Nanobody changes at a helical site on a DUF4160 domain

A glutamate on a helix, with a hydrophobic patch beside it and lysines nearby, was the most distinctive residue of this site. The target was a DUF4160 domain-containing protein from the Terrabacteria group, possibly just one domain of it, and the binder was a 113-residue nanobody. All structures were predictions, and every effect on binding was computed from them rather than measured.

Target sequence: MCPLLYTNTRVTINYNDHVPPHFHAEYNGNKVLVDIINSKVIKGYFPKRQLKLILAWAEIHKDELMQNWELARSHQPLYRIAPLS

Starting nanobody: DVQLQASGGGSVQAGGSLRLSCVASQNIPPNSPMGWYRQVPGSQRERVALIFESTKKYAGSVEGRFTISRDNAKNSIYLQMNNLKPEDSAVYYCRAPEEEEYWGQGTQVTVSS

Backbone model:
């Protein structure tokens, strides 16, 4: 697990995880899986406002998320991704 | 759900220009990213441009040739495509991410040599 630091939301990409490329996010005990390529929810729940923010963030940082996905499949260190604000 | 309508495609010779438009059926907040994507049959969609507030991002293959812009009063985004190449031929789609995936209707761009 390699967390991405964001004070209200924790984002992780698991090493050697199954396709499609995705990340995990957690906010106040709510958890989602988000498809990186399509920037959409695969599984889970976030409150509507937080969901909109994580989906926007994911679309903005799609290239960085895909880079981290590929690094995680190769068991290499991941890079930190900047938060929205 | 938000409906997106892309338009402005057509046929043009290499080196030419086209301007694509995308209008949304509902107001899309300025803090929601919007983007242009293209797809050649048999391939996955490729993002060519993204706009988020004042930030603009481009695929390397179109950088310097394409410009994305946004008119919040008209609920619209645009893609100005200059110096078009045959490789730019594709169906172009616009997208506004919200709770679920939103795709505009595509508009065909065909660039002949």
């Amino acid at each position: 697990m390699c967390p991405l630091l964001y004070t209200n939301t924790r984002v992780t990409i698991n090493y050697n995880d199954h396709v499609p490329p995705h990340f995990h996010a957690e906010y106040n005990g709510n958890k989602v899986l988000v498809d990186i390529i399509n920037s959409k929810v695969i599984k889970g729940y976030f409150p509507k406002r937080q969901l909109k923010l994580i989906l926007a963030w994911a679309e903005i940082h799609k290239d960085e998320l895909m880079q981290n996905w590929e690094l995680a499949r190769s068991h290499q260190p991941l890079y930190r991704i900047a938060p929205l604000s | 759900d938000v409906q997106l309508q892309a338009s402005g495609g057509g046929s043009v010779q290499a080196g030419g220009s086209l301007r694509l438009s995308c209008v949304a059926s509902q107001n899309i907040p300025p803090n929601s990213p919007m983007g242009w994507y293209r797809q050649v049959p048999g391939s996955q969609r490729e993002r060519v441009a993204l706009i988020f507030e004042s930030t603009k991002k481009y695929a390397g293959s179109v950088e310097g040739r394409f410009t994305i812009s946004r008119d919040n009063a008209k609920n619209s985004i645009y893609l100005q495509m200059n110096n078009l190449k045959p490789e730019d031929s594709a169906v172009y789609y616009c997208r506004a991410p919200e709770e679920e995936e939103y795709w505009g209707q595509g508009t065909q761009v065909t660039v002949s040599s």

Numbering runs sequentially along each chain, without an antibody scheme. The glutamate was target Glu59, and it met nanobody Tyr37 and Arg47 from the framework and Arg95 from CDR3. Nanobody Pro33 (CDR1), Leu50 and Phe52 (both CDR2) gathered around target Ile60, while Lys57 (CDR2) hydrogen-bonded to its backbone.

All changes below are in the nanobody. Each mutant was made from, and compared with, the best design so far, called the template.

1. With Phe52 to Asn, Arg95 to Lys and Glu101 to Thr, the nanobody was predicted to bind worse. Phe52 had rested on target Ile60 and Leu84, which suit a small polar amide poorly. Arg95 had paired with target Glu59 and hydrogen-bonded to the backbone of Asn38 and Ser39, a spread that lysine would struggle to match. Glu101, in CDR3, had only grazed target Lys40. No reliable pose emerged, so these explanations are inferences.

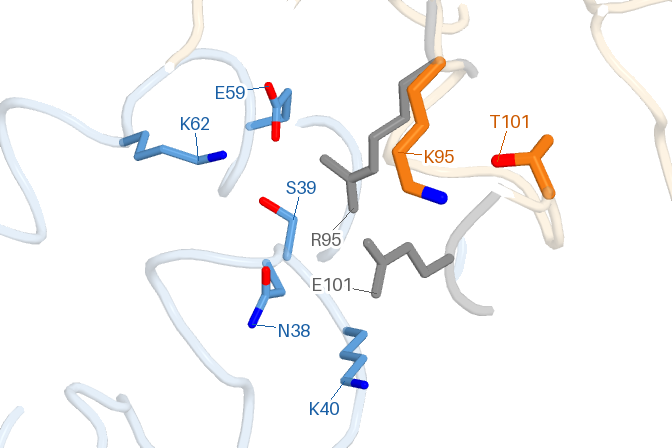
Arg95 to Lys and Glu101 to Thr, overlaid on the template's pose near target Asn38, Lys40 and Glu59, with old side chains gray, new ones orange and target residues blue. Dashes in these pictures mark polar contacts in a single prediction; the discussion ignores those that don't recur across predictions.

2. Asn31 to Ser plus Phe52 to Ile scored below the template. Asn31, in CDR1, had no consistent contact to lose. Isoleucine kept position 52 hydrophobic, but its branched shape may have covered target Ile60 and Leu84 less well than a flat ring. The mutant's placement was uncertain.

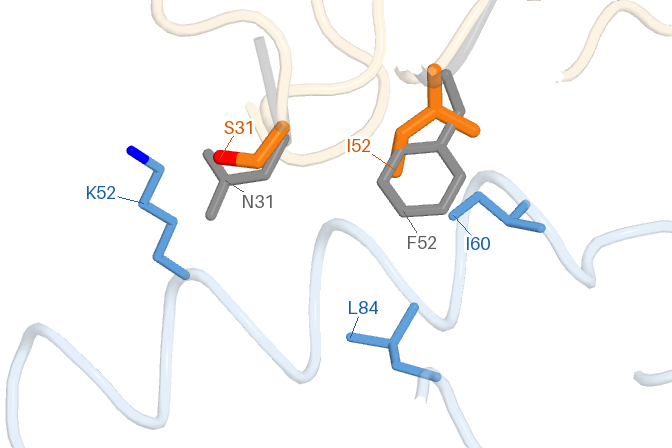
Phe52 to Ile and Asn31 to Ser, overlaid near target Lys52, Ile60 and Leu84.

3. Combining Glu53 to Gly, Lys57 to Met, Glu99 to Asp and Glu100 to Asp was predicted to impair binding, and left no dependable pose. Of these, only Lys57 had a steady contact, its hydrogen bond to the backbone of target Ile60. Methionine's side chain cannot donate that bond, though glycine might also have loosened CDR2.

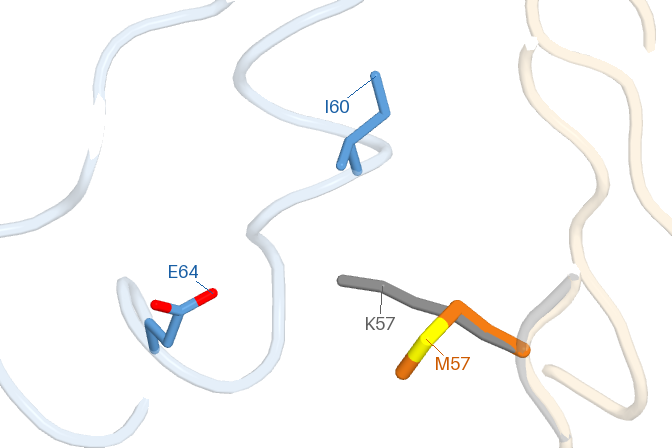
Lys57 to Met, overlaid near target Ile60 and Glu64.

4. After Leu50 to Ala and Arg95 to Gly, the modelled interaction got weaker. Leu50 had lain against target Glu59 and Ile60, and Arg95 had linked Glu59 to the Asn38–Ser39 backbone. The complex could not be modelled with confidence, plausibly because both truncations stripped support from around the glutamate.

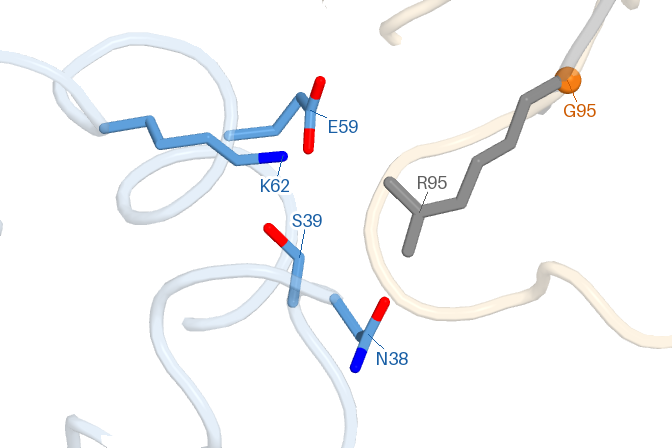
Arg95 to Gly, overlaid near target Asn38, Ser39 and Glu59.

5. Asn31 to Ala with Phe52 to Leu was expected to reduce affinity, and gave no trustworthy pose. As in mutant 2, an aliphatic side chain replaced the ring on target Ile60 and Leu84. That suggested greasiness alone was insufficient, although position 31 changed both times too.

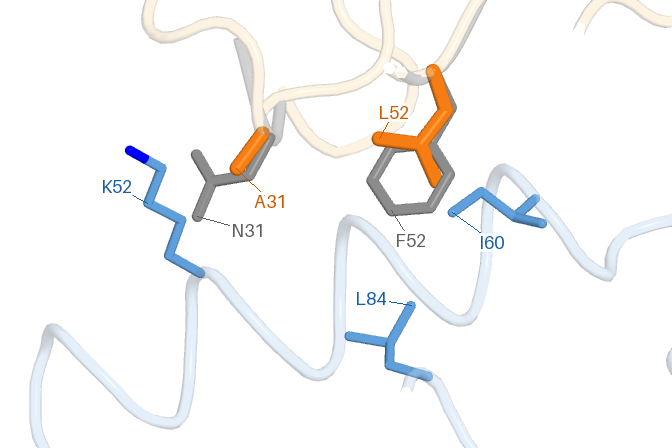
Phe52 to Leu and Asn31 to Ala, overlaid near target Lys52, Ile60 and Leu84.

6. The mutant carrying Phe52 to Gln, Pro97 to Arg and Glu101 to Phe scored below the template. The ring on target Ile60 and Leu84 again gave way to a polar group. In CDR3, Pro97 and Glu101 had only brushed target Glu59 and Lys40, but replacing them added net positive charge opposite a lysine-rich surface. Without a settled pose, the causes stayed open.

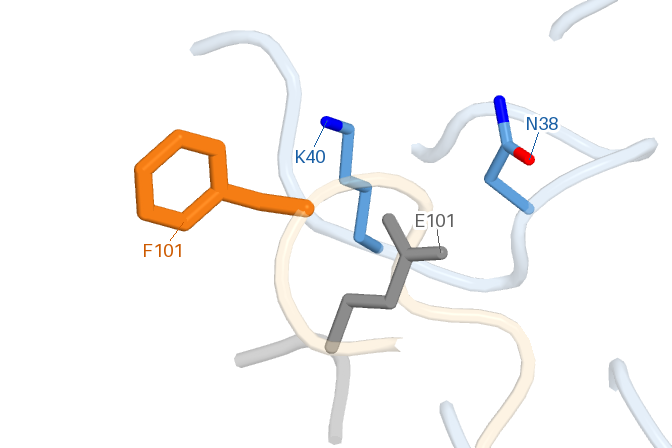
Glu101 to Phe, overlaid near target Asn38 and Lys40.

7. Met34 to Leu and Phe52 to Tyr were together predicted to improve binding. CDR1 position 34 had no steady target contact before or after. Tyr52 kept an aromatic ring on target Ile60, though in this model its Leu84 contact lapsed, as did the salt bridge from Arg95 to target Glu59. The contacts did not explain the gain. This mutant became the template.

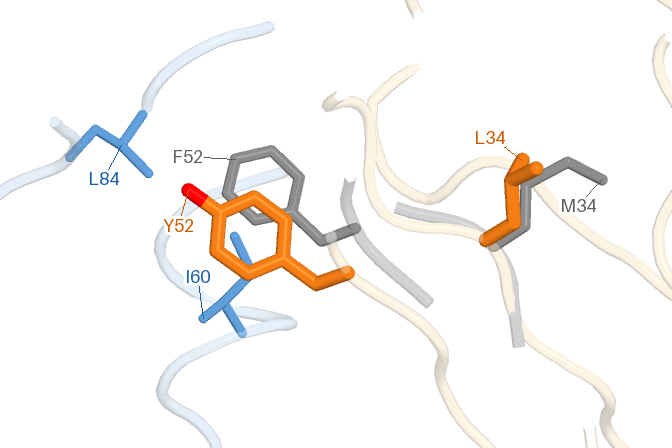
Phe52 to Tyr and Met34 to Leu, with target Ile60 and Leu84.

8. With Leu50 to Phe and Glu100 to Arg, the modelled interaction got much weaker and the pose became unreliable. Leu50 had fitted against target Glu59, where a ring may have been too bulky. Glu100 had only skimmed target Leu55, but reversing its charge could have brought repulsion from the helix's lysines.

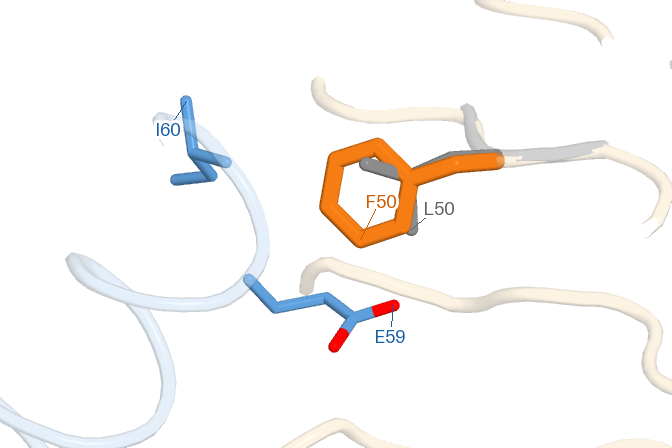
Leu50 to Phe, overlaid near target Glu59 and Ile60.

9. Pro33 to Lys, Tyr52 to Gln, Lys57 to Glu and Glu98 to Thr made a mutant that was predicted to bind far worse. No convincing pose was found. Pro33 and Tyr52 had covered the target's Ala56–Ile60 patch, an unlikely home for charged or polar replacements. The changes also removed the amine that had bonded to the Ile60 backbone and the CDR3 acid lying against target Lys52.

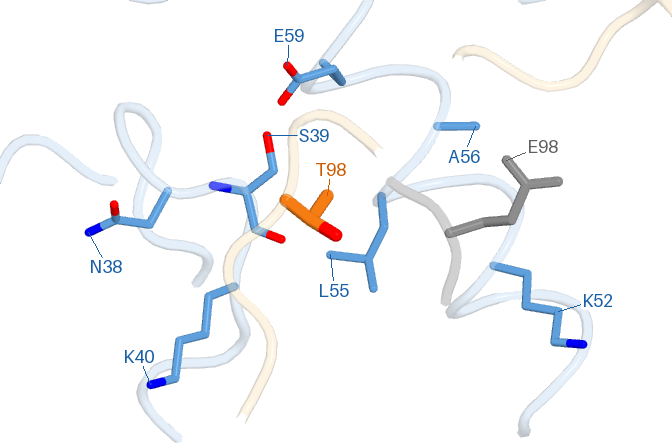
Glu98 to Thr, overlaid near target Lys52, Leu55 and Ala56.

10. Ser32 to Thr, Pro97 to Val and Glu98 to Asp were expected to enhance affinity greatly. In CDR1, Thr32 hydrogen-bonded to target Lys52, where serine had made no steady contact. Asp98 formed a salt bridge to the same lysine, which Glu98 had merely leaned on, while Glu99 gave up its own. Val97 kept proline's contact with target Glu59 and added Leu55. Polar partners for the lysine and a hydrophobic one for the leucine probably both helped, and all three changes were carried forward.

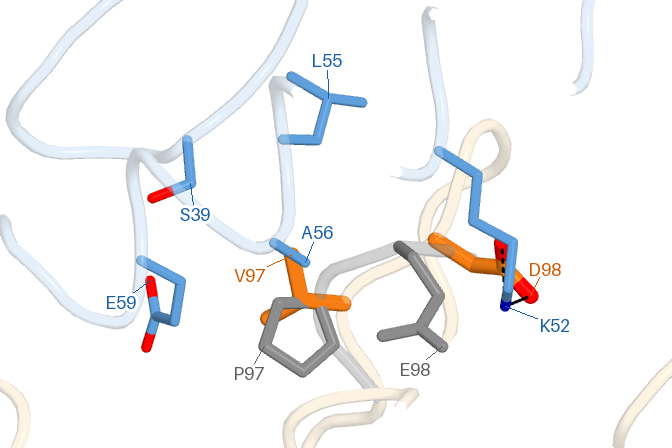
Pro97 to Val and Glu98 to Asp, with target Lys52, Leu55 and Glu59.

11. Asn31 to Asp, Pro33 to Leu, Lys56 to Pro and Glu99 to Ser gave a mutant that scored above the template and replaced it. Asn31 had hardly reached the target, whereas Asp31 formed salt bridges with target Arg49 and Lys52, the likeliest source of the gain. Leu33 kept the contacts with target Ala56, Glu59 and Ile60, Ser99 stayed against Lys48 and Leu51, and CDR2 position 56 remained out of contact. Elsewhere, Arg47 switched its salt bridge from target Glu59 to Asp63, and Arg95 released the Asn38–Ser39 backbone.

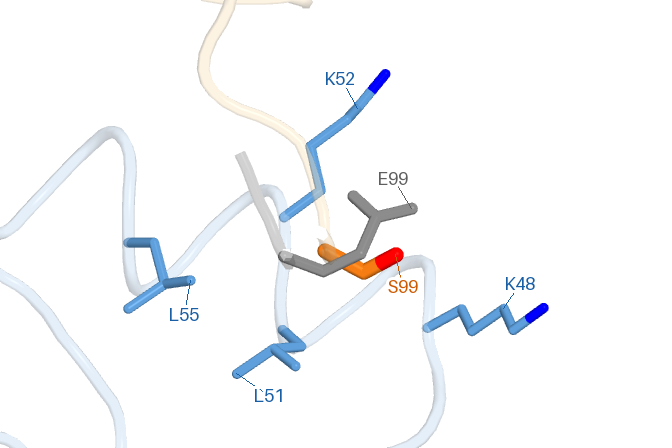
Glu99 to Ser, with target Lys48, Leu51 and Lys52.

12. Thr32 to Ser, Leu33 to Tyr, Val97 to Thr and Ser99 to Asn were predicted to impair binding severely, with no credible pose. Tyrosine may have overfilled leucine's space over target Ala56 and Ile60, and threonine offered a hydroxyl to hydrophobic Leu55. The other changes altered the partners of target Lys52, Lys48 and Leu51, so no single cause stood out.

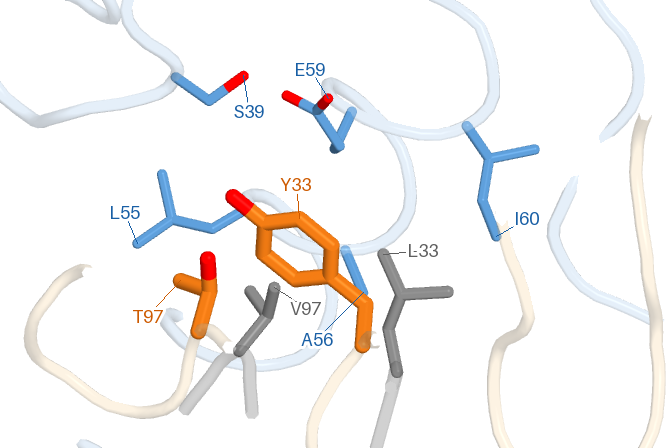
Leu33 to Tyr and Val97 to Thr, with target Leu55, Ala56, Glu59 and Ile60.

13. With Leu33 to Tyr, Glu53 to Gln and Val97 to Ala, the mutant scored far below the template and could not be placed reliably. Glu53 had no steady contact. Crowding over target Ala56 was again plausible, and alanine was probably too short to reach Leu55 as valine had.

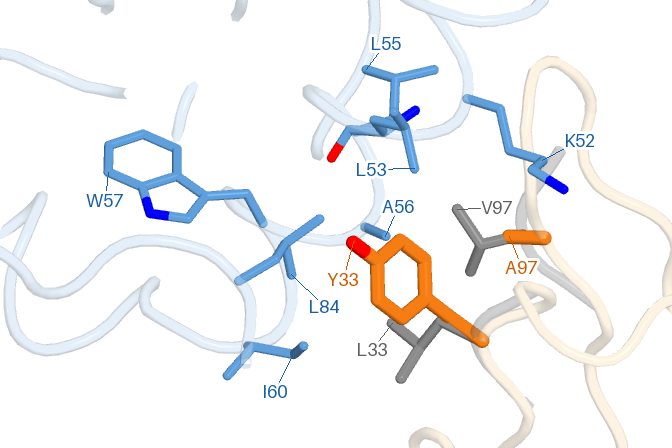
Leu33 to Tyr and Val97 to Ala, overlaid near target Leu55, Ala56 and Ile60.

14. Asp31 to Asn, Thr32 to Ala, Leu33 to Val and Arg95 to Lys were expected to reduce affinity sharply. Asn31 and Ala32 lost their predecessors' polar bonds to target Arg49 and Lys52, and a regained salt bridge from Asp98 to Lys52 did not compensate. Val33 kept leucine's contacts. Lys95 still paired with target Glu59 but sat near the like charge of Lys62. The lost CDR1 bonds seemed the main cost.

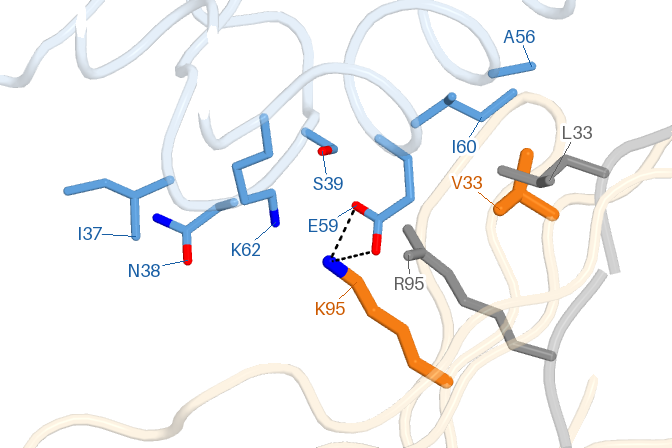
Leu33 to Val and Arg95 to Lys, with target Ala56, Glu59, Ile60 and Lys62.

15. Following Tyr52 to Phe and Lys57 to Leu, the modelled interaction got much weaker. Tyr52 had sat on target Ile60 and Leu84. Phe52 kept Leu84 but moved toward Leu53 and Ala56, while Leu57 settled on Ile60, which lysine had only brushed in this template. Meanwhile Thr32, Val97 and Ser99 lost target Lys52, Leu55 and Lys48 respectively. Extra hydrophobic contact in CDR2 apparently came at the other loops' expense.

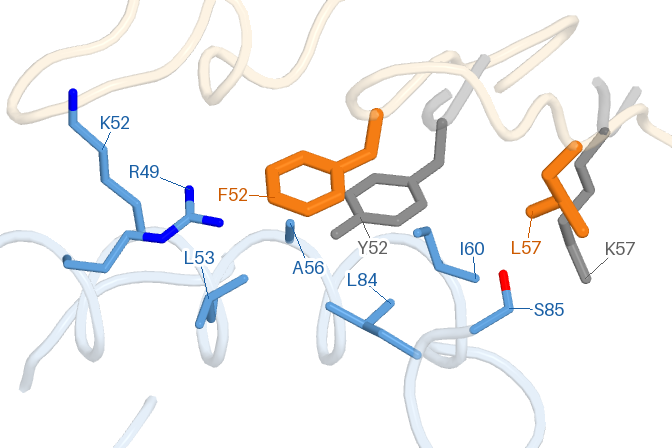
Tyr52 to Phe and Lys57 to Leu, with target Leu53, Ala56, Ile60 and Leu84.

16. Thr32 to Glu, Tyr52 to Phe, Val97 to Ala and Asp98 to Tyr yielded a mutant predicted to bind much worse. Glu32 turned the hydrogen bond with target Lys52 into a salt bridge, but Phe52 again left Ile60 for Leu53 and Ala56. Ala97 lost target Leu55, Tyr98 lost Lys52, and Ser99 came away from Lys48 and Leu51. The new charge pair seemingly could not offset that retreat of CDR3.

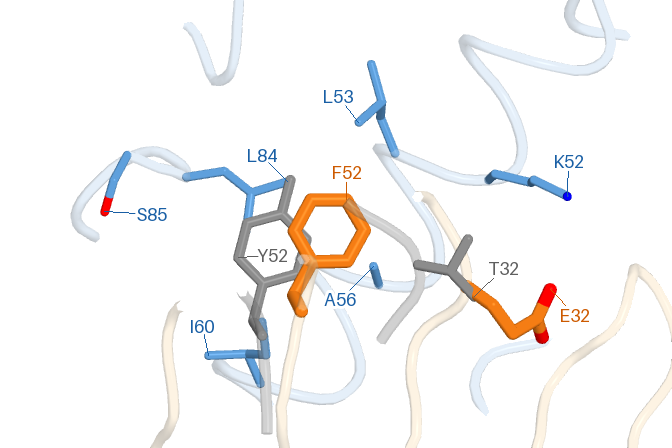
Tyr52 to Phe and Thr32 to Glu, with target Lys52, Leu53, Ala56 and Ile60.

17. Lys57 to Met, Val97 to Phe, Ser99 to Asp and Glu101 to Asp together scored far below the template. The pose shifted, with Met57 spreading over target Ala56, Ile60 and Leu84. All the changed CDR3 residues lost contact, including the salt bridge that Glu101 had made with target Lys40. Asp31 traded target Arg49 and Lys52 for Lys48, and Thr32 lost its hydrogen bond. Acidic side chains apparently needed the right reach as well as the right charge.

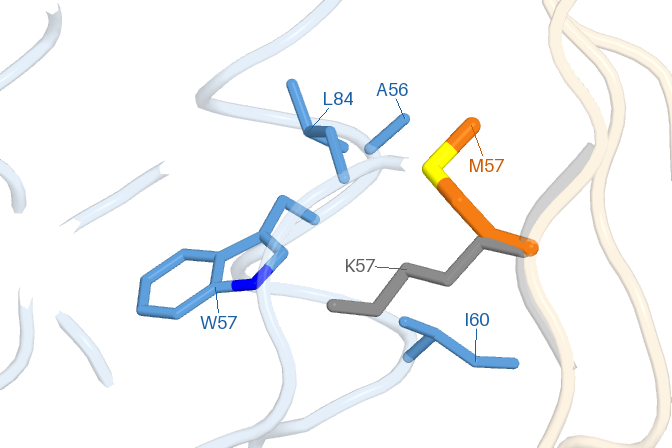
Lys57 to Met, with the old binder laid onto the new pose near target Ala56, Ile60 and Leu84.

18. With Leu33 to Tyr, Tyr52 to Lys, Arg95 to Ile and Ser99 to Asn, the nanobody was predicted to bind far worse. The pose was too uncertain to read. Both residues on the target's Ile60 patch had been replaced, one by a larger ring and one by a charge. Isoleucine could not keep the salt bridge to target Glu59, and asparagine added bulk beside Lys48 and Leu51.

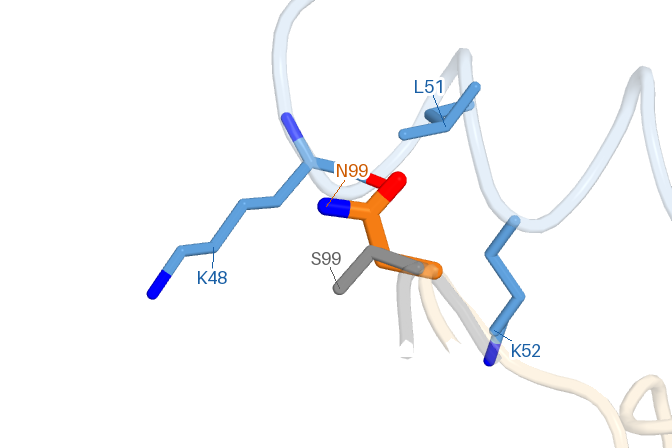
Ser99 to Asn, overlaid near target Lys48, Leu51 and Lys52.

19. Asp31 to Trp, Leu33 to Lys and Asp98 to Trp were expected to reduce affinity greatly, and no dependable pose resulted. Bulky neutral rings replaced the acids facing target Arg49 and Lys52, while a charge replaced the leucine over Ala56 and Ile60. Both regions probably lost their chemical match.

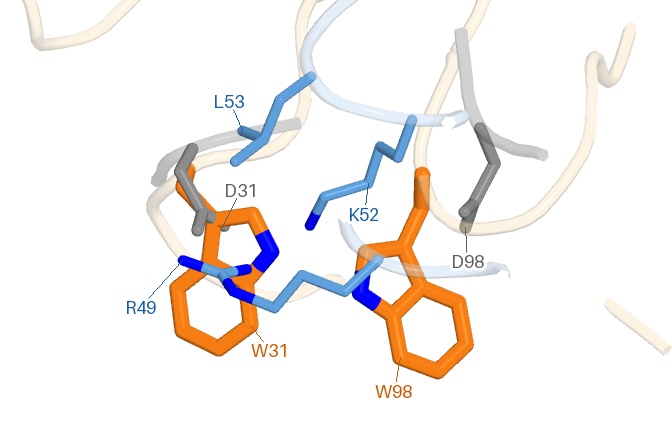
Asp31 to Trp and Asp98 to Trp, overlaid near target Arg49, Lys52 and Leu53.

The best design overall was mutant 11, which also carried the changes from mutants 7 and 10. It was predicted to bind far better than the starting nanobody, and its interface was modelled with confidence.

Final nanobody: DVQLQASGGGSVQAGGSLRLSCVASQNIPPDTLLGWYRQVPGSQRERVALIYESTPKYAGSVEGRFTISRDNAKNSIYLQMNNLKPEDSAVYYCRAVDSEEYWGQGTQVTVSS

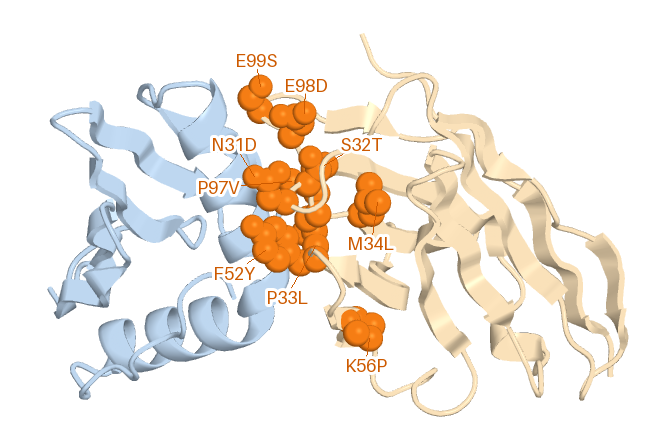
The whole final complex, with the target pale blue, the nanobody pale orange and side chains that differ from the start as orange spheres.

Since changes always came in groups, the preferences at single positions are inferences. At the basic end of the helix, the predictions favored compact acidic or polar partners: Asp31 for target Arg49 and Lys52, Thr32 and Asp98 beside Lys52, and Ser99 against Lys48 and Leu51. Glu101 supplied an acid long enough to reach target Lys40.

On the hydrophobic stretch, they favored medium aliphatic side chains, with Val97 on target Leu55, Leu33 on Ala56 and Ile60, and Leu50 on Glu59 and Ile60, plus the ring of Tyr52 on Ile60 and Leu84. Target Glu59 was best served by a hydrogen-bond donor and a positive charge, Tyr37 and Arg95, with Arg47 holding its backbone and pairing with Asp63.

The predictions argued against tyrosine or lysine at nanobody position 33, non-aromatic residues at 52, smaller or bulkier residues at 50 and 97, and removing the acids at 31 and 98. They also disfavored hydrophobic residues at 57, whose added contacts came with a looser modelled grip from CDR1 and CDR3.